Mutations in a minibinder against a Microbacteriaceae head-to-tail adaptor

Target, the head-to-tail adaptor (possibly one domain of it): MANAKWYTTETDAERTRLRAAWGDAPIENLDVLEQLLDTAKEQVIAYAPTALLDPETGQPVYPARYALAQLMQATNLWNAGRVTSAGDIGDGSYVFTPRPMDKTIRGIIRPEDGKPDIG

Starting binder, 93 residues: SKELLKEFAEKAKQIYEKYLEKFEELKNSDVDDLIPLFMKFSKELTSAKKAFVKELDDDDDDDGEELEEEADNIINSYIAKMLKVFDKLDANQ

Predicted structure:
């Protein structure tokens, strides 16, 4: 099981990797994109079970599917901010509004939480 | 109506089977190939739901909220099934 390879915008290679998974990522506004990815990562980690530490590095080890959860959440945050900003064409500002993760994303992090309610 | 929900369920099953074949073709791939495919899968399911919701509005049926919730349950069920496939392929690295 590979450790999560979080999405970032730090290098051209990382931006290319991101666009492969998220074709309409707002790469024209890297400040917004970085905020979306960082916030989503923090939300995934905060929801996740306590991570085991790598005994060689002392760093947390997260399942690879958490990077999937990060991207899905970042897309949701982007869509929410676009709706908020739709009235101000050309000002370049986005109102970043944190949103909780939906059931689908929570189920990617903790599979038992994604199951349909029994009723 | 319930007939519209049945059509959506059939479409969701077709989408799942289409992407299951695509994931099986990636059996030696790393996470950098798996995540983009999963994102496309999720997007197709969401698009199918949007079309279904639009048809519900045209159907003038009072139980639209219940049917939309059931469509969400169907989507989450297929996401969960595909997540098991994802985890299995990732573990093979």
């Amino acid at each position: 099981m590979a450790n999560a390879k979080w999405y970032t915008t730090e290098t051209d290679a990382e931006r290319t990797r991101l666009r492969a998974a998220w074709g309409d990522a707002p790469i024209e506004n890297l400040d917004v994109l970085e905020q979306l990815l960082d916030t989503a990562k923090e939300q995934v980690i905060a929801y996740a079970p306590t991570a085991l530490l790598d005994p060689e590095t002392g760093q947390p080890v997260y399942p690879a599917r958490y990077a999937l959860a990060q991207l899905m959440q970042a897309t949701n945050l982007w869509n929410a901010g676009r709706v908020t900003s739709a009235g101000d064409i050309g000002d370049g500002s986005y109102v970043f509004t944190p949103r909780p993760m939906d059931k689908t994303i929570r189920g990617i992090i903790r599979p038992e939480d994604g199951k349909p309610d029994i009723g | 109506s319930k007939e519209l929900l049945k059509e959506f369920a059939e479409k969701a099953k077709q989408i799942y089977e289409k992407y299951l074949e695509k994931f099986e073709e990636l059996k030696n791939s790393d996470v950098d190939d798996l995540i983009p495919l999963f994102m496309k899968f999720s997007k197709e399911l969401t698009s199918a739901k949007k079309a279904f919701v639009k048809e519900l509005d045209d159907d003038d049926d009072d139980d639209g909220e219940e049917l939309e919730e059931e469509a969400d349950n169907i989507i989450n069920s297929y996401i969960a099934k595909m997540l098991k496939v994802f985890d299995k392929l990732d573990a093979n690295q």

The site was largely helical. The binder's second helix lay against a mostly hydrophobic patch formed by the target's Tyr7, Ala20, Ala21, Ala67, Leu68, Leu71 and Met72, with Arg17 at its edge. The third helix ran past the target's Arg65, Thr104 and Ile108. All structures and changes in binding described here came from prediction, and none was measured. Each round mutated the incumbent, the best design up to that point, and was compared with it.

Round 1 made Asp87Phe/Gln93Val. Asp87 had formed a salt bridge with the target's Arg65, while Gln93 had no lasting contact. The pair was predicted to bind worse and was dropped. Phe87 lay against the target's Arg65 and Leu68, Val93 stayed free, and the binder shifted, pulling its Leu83 and Phe86 off Arg65. The ring may have been hard to fit there, though it was not tested alone.

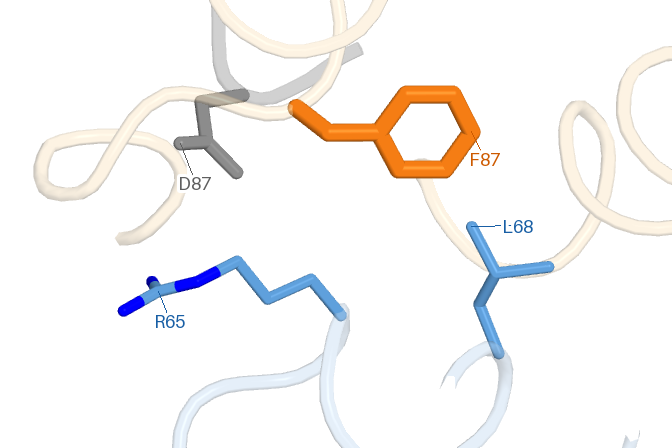
Asp87Phe beside the target's Arg65 and Leu68, with the old side chain gray, the new one orange and target residues blue. Throughout, dashed lines are the polar contacts of just the one model drawn; the description keeps to bonds found in a majority of the models.

In round 2, Pro36Phe replaced a proline that rested on the target's Ala20 and Ala21. Predicted binding was about the same, and the incumbent stayed. Phe36 touched only Ala21, so the extra bulk apparently found little to hold.

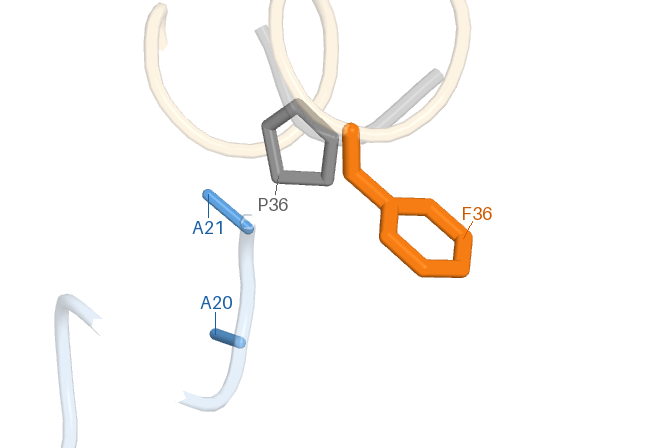
Pro36Phe with the target's Ala20 and Ala21.

Round 3 tried Phe38Val/Met39Trp. Both old residues had touched the target's Leu68, and Met39 also reached Leu71 and Met72. The design came out level in the prediction and was not kept. Val38 still met Leu68, and Trp39 added the target's Ala21, Trp22 and Thr75, but the binder's Asp32 lost its salt bridges to Lys5 and Arg17. Gains and losses may have cancelled.

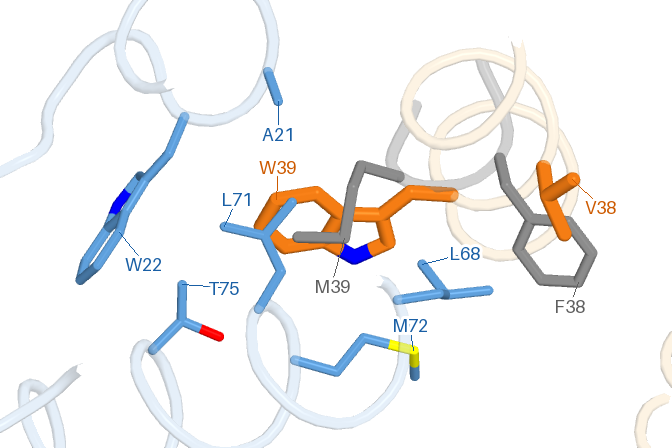
Phe38Val/Met39Trp with the target's Ala21, Trp22, Leu68, Leu71, Met72 and Thr75.

Ile35Phe, in round 4, changed a residue nestled against the target's Tyr7, Ala67 and Leu68. It was predicted to bind far worse. Phe35 had the same partners, and the binder's Asp32 lost its bridge to Lys5. The contacts explain little of so large a drop, but a rigid ring may be too big for this space.

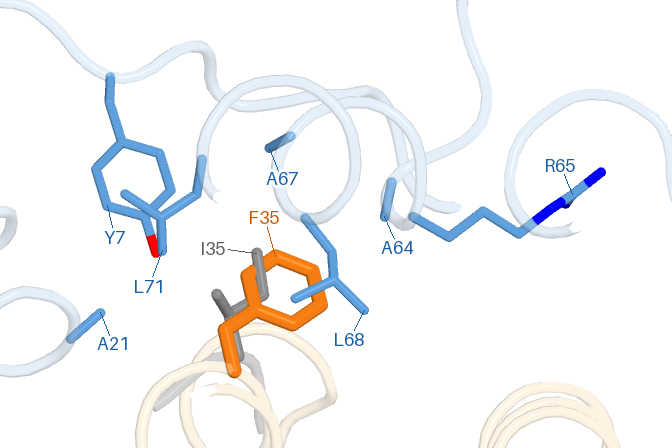
Ile35Phe among target residues including Tyr7, Ala67 and Leu68.

Round 5 made Met39Arg, replacing the methionine that lay on the target's Leu68, Leu71 and Met72. This came out behind in the prediction. Arg39 hydrogen-bonded to the target's Thr75 and the backbone of Ala21 and touched Trp22 and Leu71, but it left Leu68 and Met72. The new bonds probably did not repay the cost of putting a charge on a greasy surface.

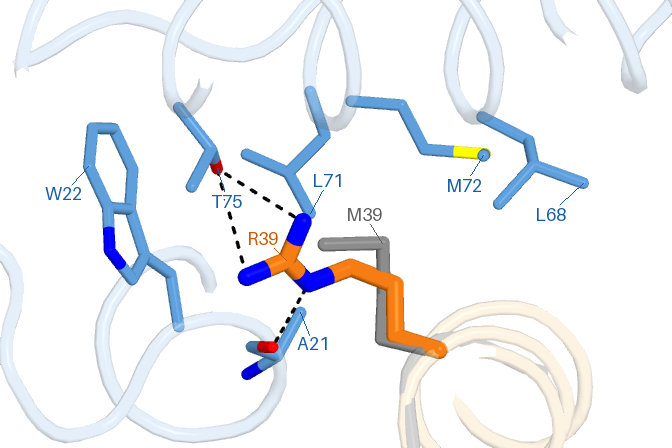
Met39Arg with the target's Ala21, Trp22, Leu68, Leu71, Met72 and Thr75.

Round 6 combined Phe38Ala/Gln93Ile, at one position that touched the target's Leu68 and another with no regular partner. The design was predicted to bind worse. Ala38 still reached Leu68, Ile93 only grazed the target's Ala2, and the binder's Met39 lost Met72. Thinner hydrophobic cover from alanine is a plausible cause, but the two mutations were not separated.

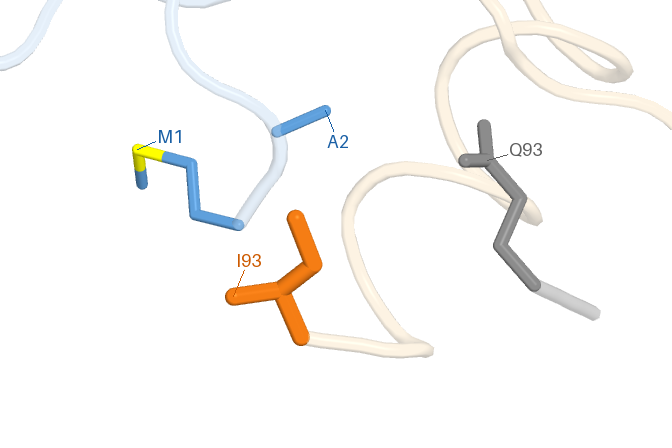
Gln93Ile near the target's Met1 and Ala2, with the old binder superimposed on the new pose.

In round 7 the mutations were Ile35Val/Leu83Asp. Ile35 had sat against the target's Tyr7, Ala67 and Leu68, and Leu83 against Arg65 and Ile108. The pair fell far behind in the prediction. Val35 no longer reached Ala67, and Asp83 merely brushed Arg65, Gly107 and Ile108, making no salt bridge. Both helices gave up hydrophobic contact, and either loss could have mattered.

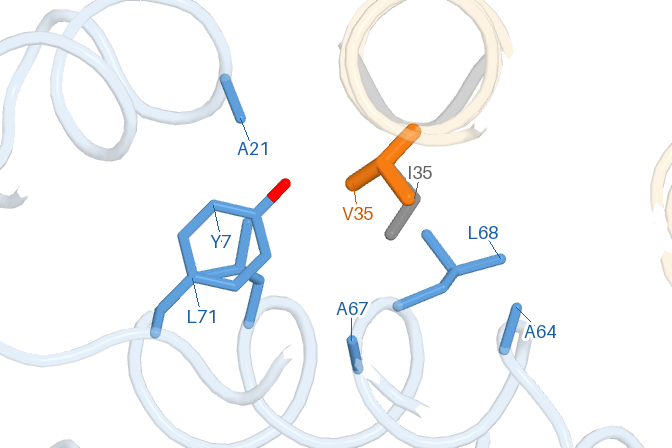
Ile35Val among target residues including Tyr7, Ala67 and Leu68.

Round 8 tested Met39Gln at the position covering the target's Leu68, Leu71 and Met72. It was predicted to bind much worse. Gln39 kept both leucines but lost Met72. Glutamine is close to methionine in size, so the likely problem was a polar amide with no hydrogen-bond partner on the target.

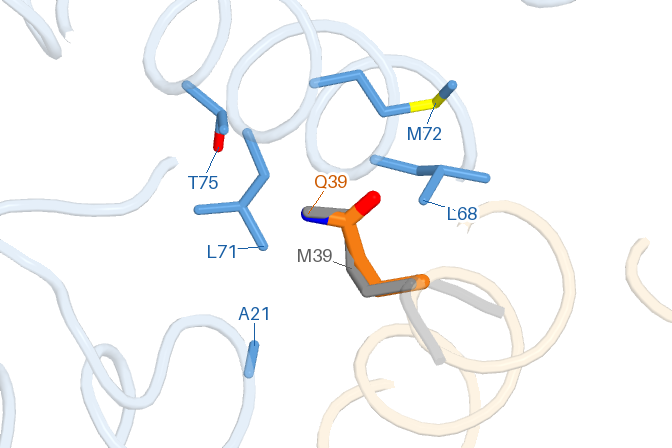
Met39Gln with the target's Ala21, Leu68, Leu71, Met72 and Thr75.

Leu83Pro, in round 9, replaced the leucine lying on the target's Arg65 and Ile108. The prediction put it far behind the incumbent. Pro83 made only faint contact with those residues. Proline is short and lacks the backbone NH that a helix uses, so it probably cost both packing and helix stability.

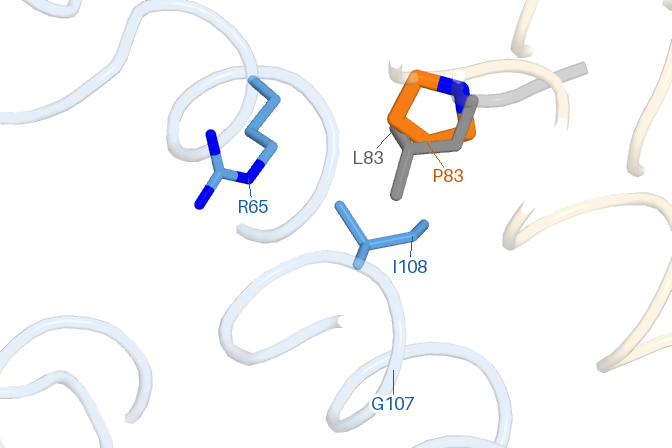
Leu83Pro with the target's Arg65, Gly107 and Ile108.

Round 10 changed the same leucine, the partner of the target's Arg65 and Ile108, with Leu83Gln. This was predicted to bind worse. Gln83 kept both contacts and added a hydrogen bond to the backbone of Ile108. Its reach may explain why it cost less than proline, but the position appeared to prefer a nonpolar side chain.

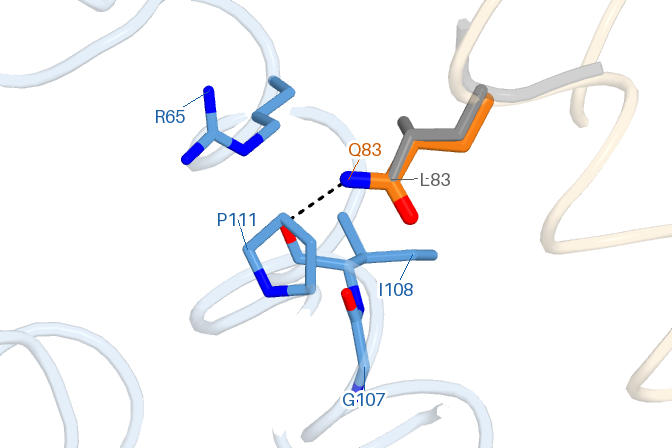
Leu83Gln with the target's Arg65, Gly107, Ile108 and Pro111.

Round 11 made Ile75Phe, where the isoleucine had no lasting contact with the target. The design came out ahead in the prediction and became the incumbent. Phe75 lay against the target's Thr104, and the binder's Asn73 picked up Pro116. The longer side chain probably spanned a gap that isoleucine could not, extending the interface along the third helix.

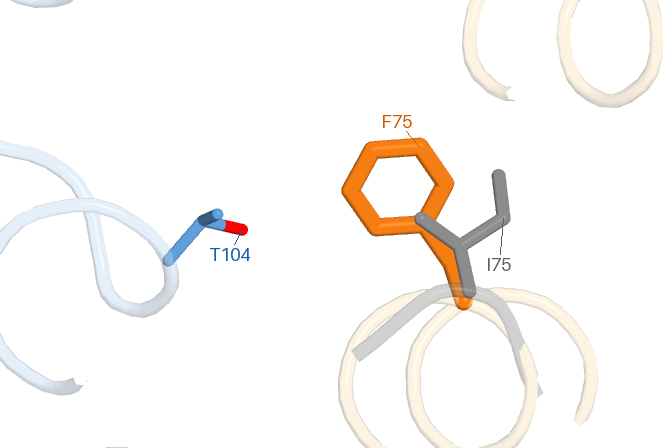
Ile75Phe with the target's Thr104.

Ala71Gly, in round 12, altered another third-helix residue with no regular target partner. The prediction was essentially unchanged, and the mutation was not kept. Gly71 made no contact either, as suits a position outside the interface.

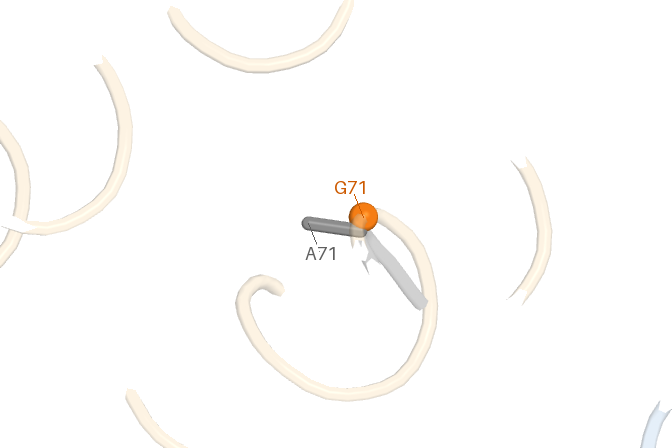
Ala71Gly, with no target residue near enough to be drawn.

Round 13 paired Phe38Tyr/Asp87Tyr, changing the residues that touched the target's Leu68 and formed the salt bridge with Arg65, respectively. The design was predicted to bind far worse. Tyr38 met the target's Leu68 and Met72, and Tyr87 met Arg65 and Pro111, but the binder moved and its Asn76 lost a hydrogen bond to Thr104. As in round 1, a ring at 87 came with a shifted pose, although the hydroxyl added at 38 may share the blame.

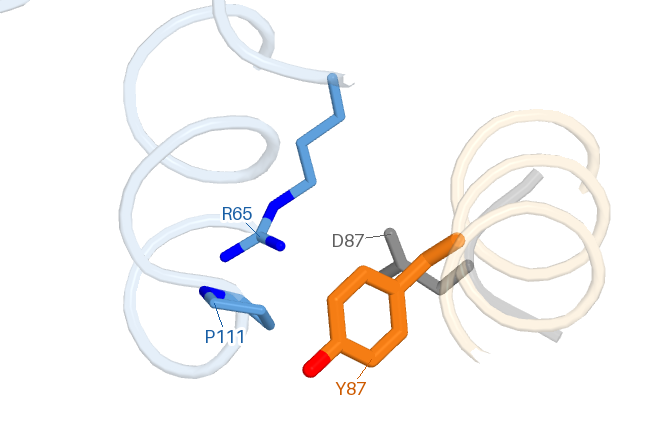
Asp87Tyr with the target's Arg65 and Pro111, the old binder superimposed on the new pose.

Round 14 tried Lys43Met/Asp90Glu, at residues that only skimmed the target's Asp24 and Ala64, respectively. It came out even in the prediction, and the incumbent stayed. Met43 had no lasting contact, while Glu90 touched the target's Ala2 and Ala64 and hydrogen-bonded to the backbone of Ala2. Contacts at this exposed rim may be worth little.

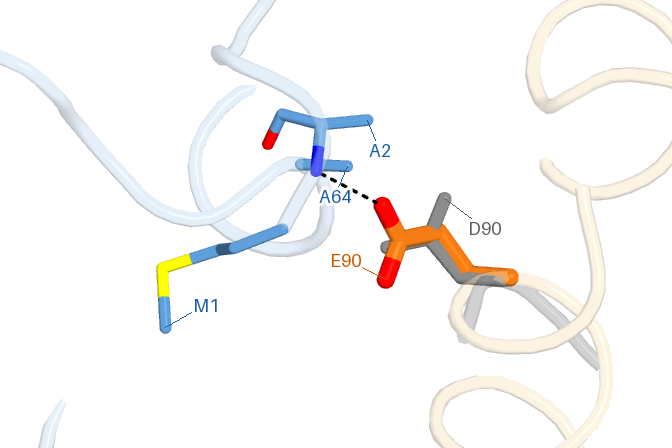
Asp90Glu with the target's Met1, Ala2 and Ala64.

In round 15, Met39Trp was made alone, replacing the methionine on the target's Leu68, Leu71 and Met72. It came out far behind in the prediction. Trp39 spread to the target's Ala21, Trp22 and Thr75 but left Leu68, and the binder's Asn76 lost its bond to Thr104. Tryptophan had been tolerated in round 3, perhaps because Val38 made room for it, though that design also lacked Phe75.

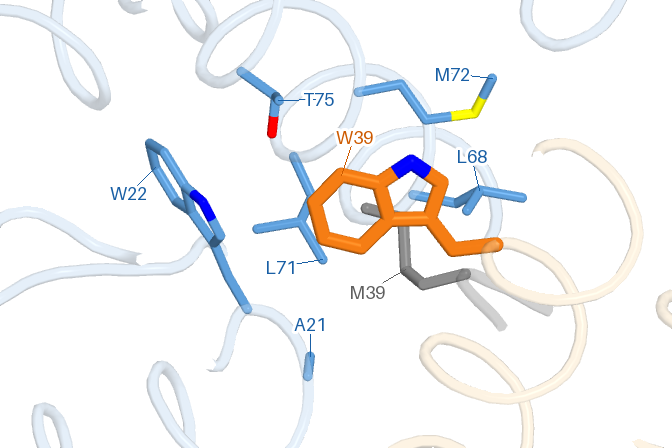
Met39Trp with the target's Ala21, Trp22, Leu68, Leu71, Met72 and Thr75.

Round 16 made Phe75Leu/Asn76Glu. Both old residues had engaged the target's Thr104, one by packing and the other by a hydrogen bond. The pair was predicted to bind worse. Leu75 hardly reached Thr104, and Glu76 lay against the target's Lys103 without forming a salt bridge. A looser hold on Thr104 was the likely cause, with each mutation's share unknown.

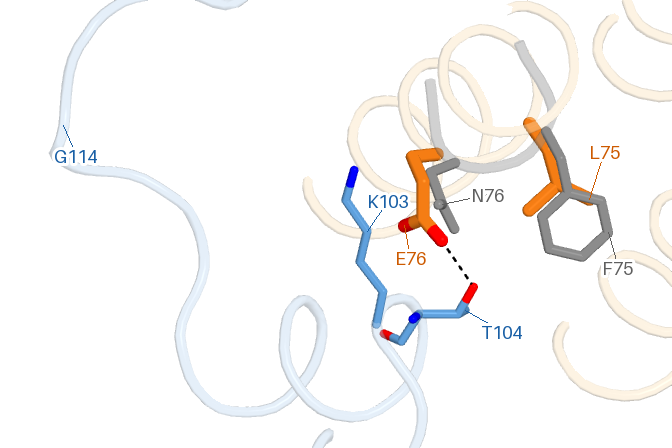
Phe75Leu/Asn76Glu with the target's Lys103, Thr104 and Gly114.

Round 17 combined Pro36Ala/Asp87Met. Pro36 had touched the target's Ala20 and Ala21, and Asp87 had paired with Arg65. The design was predicted to bind better and became the incumbent, carrying Phe75 with it. Ala36 kept Ala21, and Met87 lay along the target's Arg65 and Pro111. The binder's Leu83 also gained Pro111, and its Val31 and Asp90 reached Ala2, although Ile35 lost Ala67 and Met39 lost Met72. Flexible methionine may fit where rings did not, and alanine suits a helix better than proline, but neither mutation was tested alone.

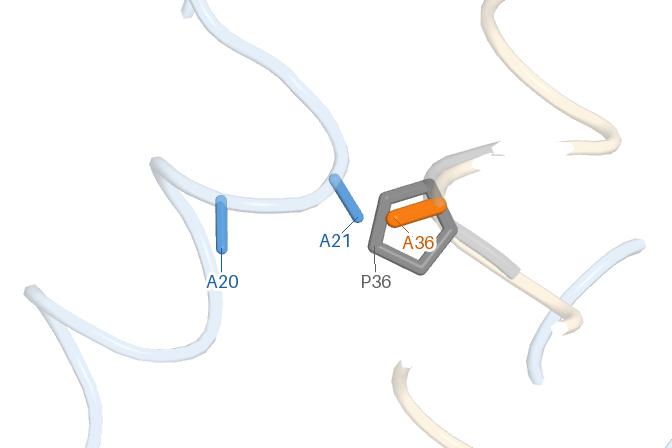
Pro36Ala with the target's Ala20 and Ala21.

Round 18 tested Met39Leu/Ile79Gln. Met39 now touched the target's Ala21, Leu68 and Leu71, and Ile79 rested on Thr104. The prediction placed the pair far behind. Leu39 met Leu68, Leu71 and Met72, and Gln79 still touched Thr104, but the binder's Phe75 and Asn76 lost Thr104 and its Leu83 lost Arg65. A polar residue at 79 may have unseated the third helix, or branched leucine may have changed how the binder sat.

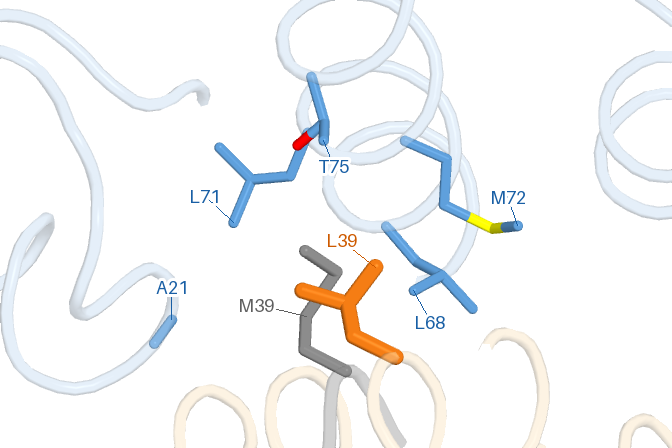
Met39Leu with the target's Ala21, Leu68, Leu71, Met72 and Thr75.

The best design overall was that of round 17, carrying Pro36Ala/Ile75Phe/Asp87Met. It was predicted to bind far better than the starting binder, and its interface was modelled with confidence.

Final binder: SKELLKEFAEKAKQIYEKYLEKFEELKNSDVDDLIALFMKFSKELTSAKKAFVKELDDDDDDDGEELEEEADNIFNSYIAKMLKVFMKLDANQ

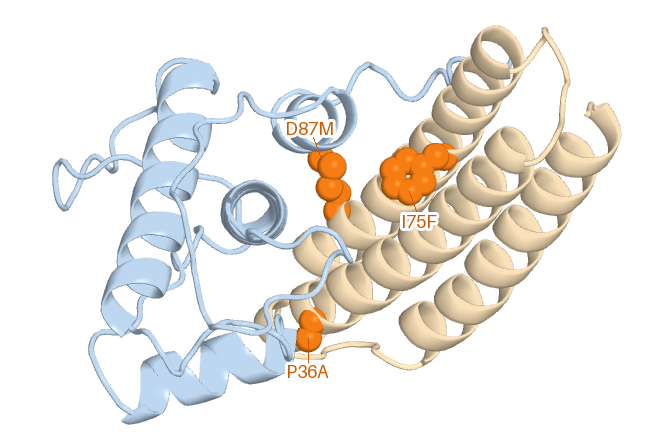
The final complex, with the target pale blue, the binder pale orange and the side chains that differ from the start as orange spheres.

The predictions favored a mainly hydrophobic interface with closely fitted side chains. On the binder's second helix, Ile35, Phe38 and Met39 covered the target's Leu68 and its surroundings, including Tyr7 and Leu71. They favored isoleucine at 35 and flexible, nonpolar methionine at 39, while position 36 accepted alanine or phenylalanine. On the third helix they favored Phe75, a hydrogen-bonding Asn76 and a nonpolar Ile79 around the target's Thr104, with Leu83, Phe86 and Met87 against Arg65 and, between them, Ile108 and Pro111. Salt bridges remained at the edge, from the binder's Asp32 and Lys43 to the target's Arg17 and Asp24, but the bridge to Arg65 was dispensable.

The predictions argued against a ring at 35, polar or charged residues at 39 and 83, tryptophan at 39 beside Phe38, and proline at 83. Rings at 87, alanine or tyrosine at 38 and glutamine at 79 were also suspect, though each was seen only with another mutation. Added contacts and hydrogen bonds did not reliably improve predicted binding, especially when they came at the expense of existing packing.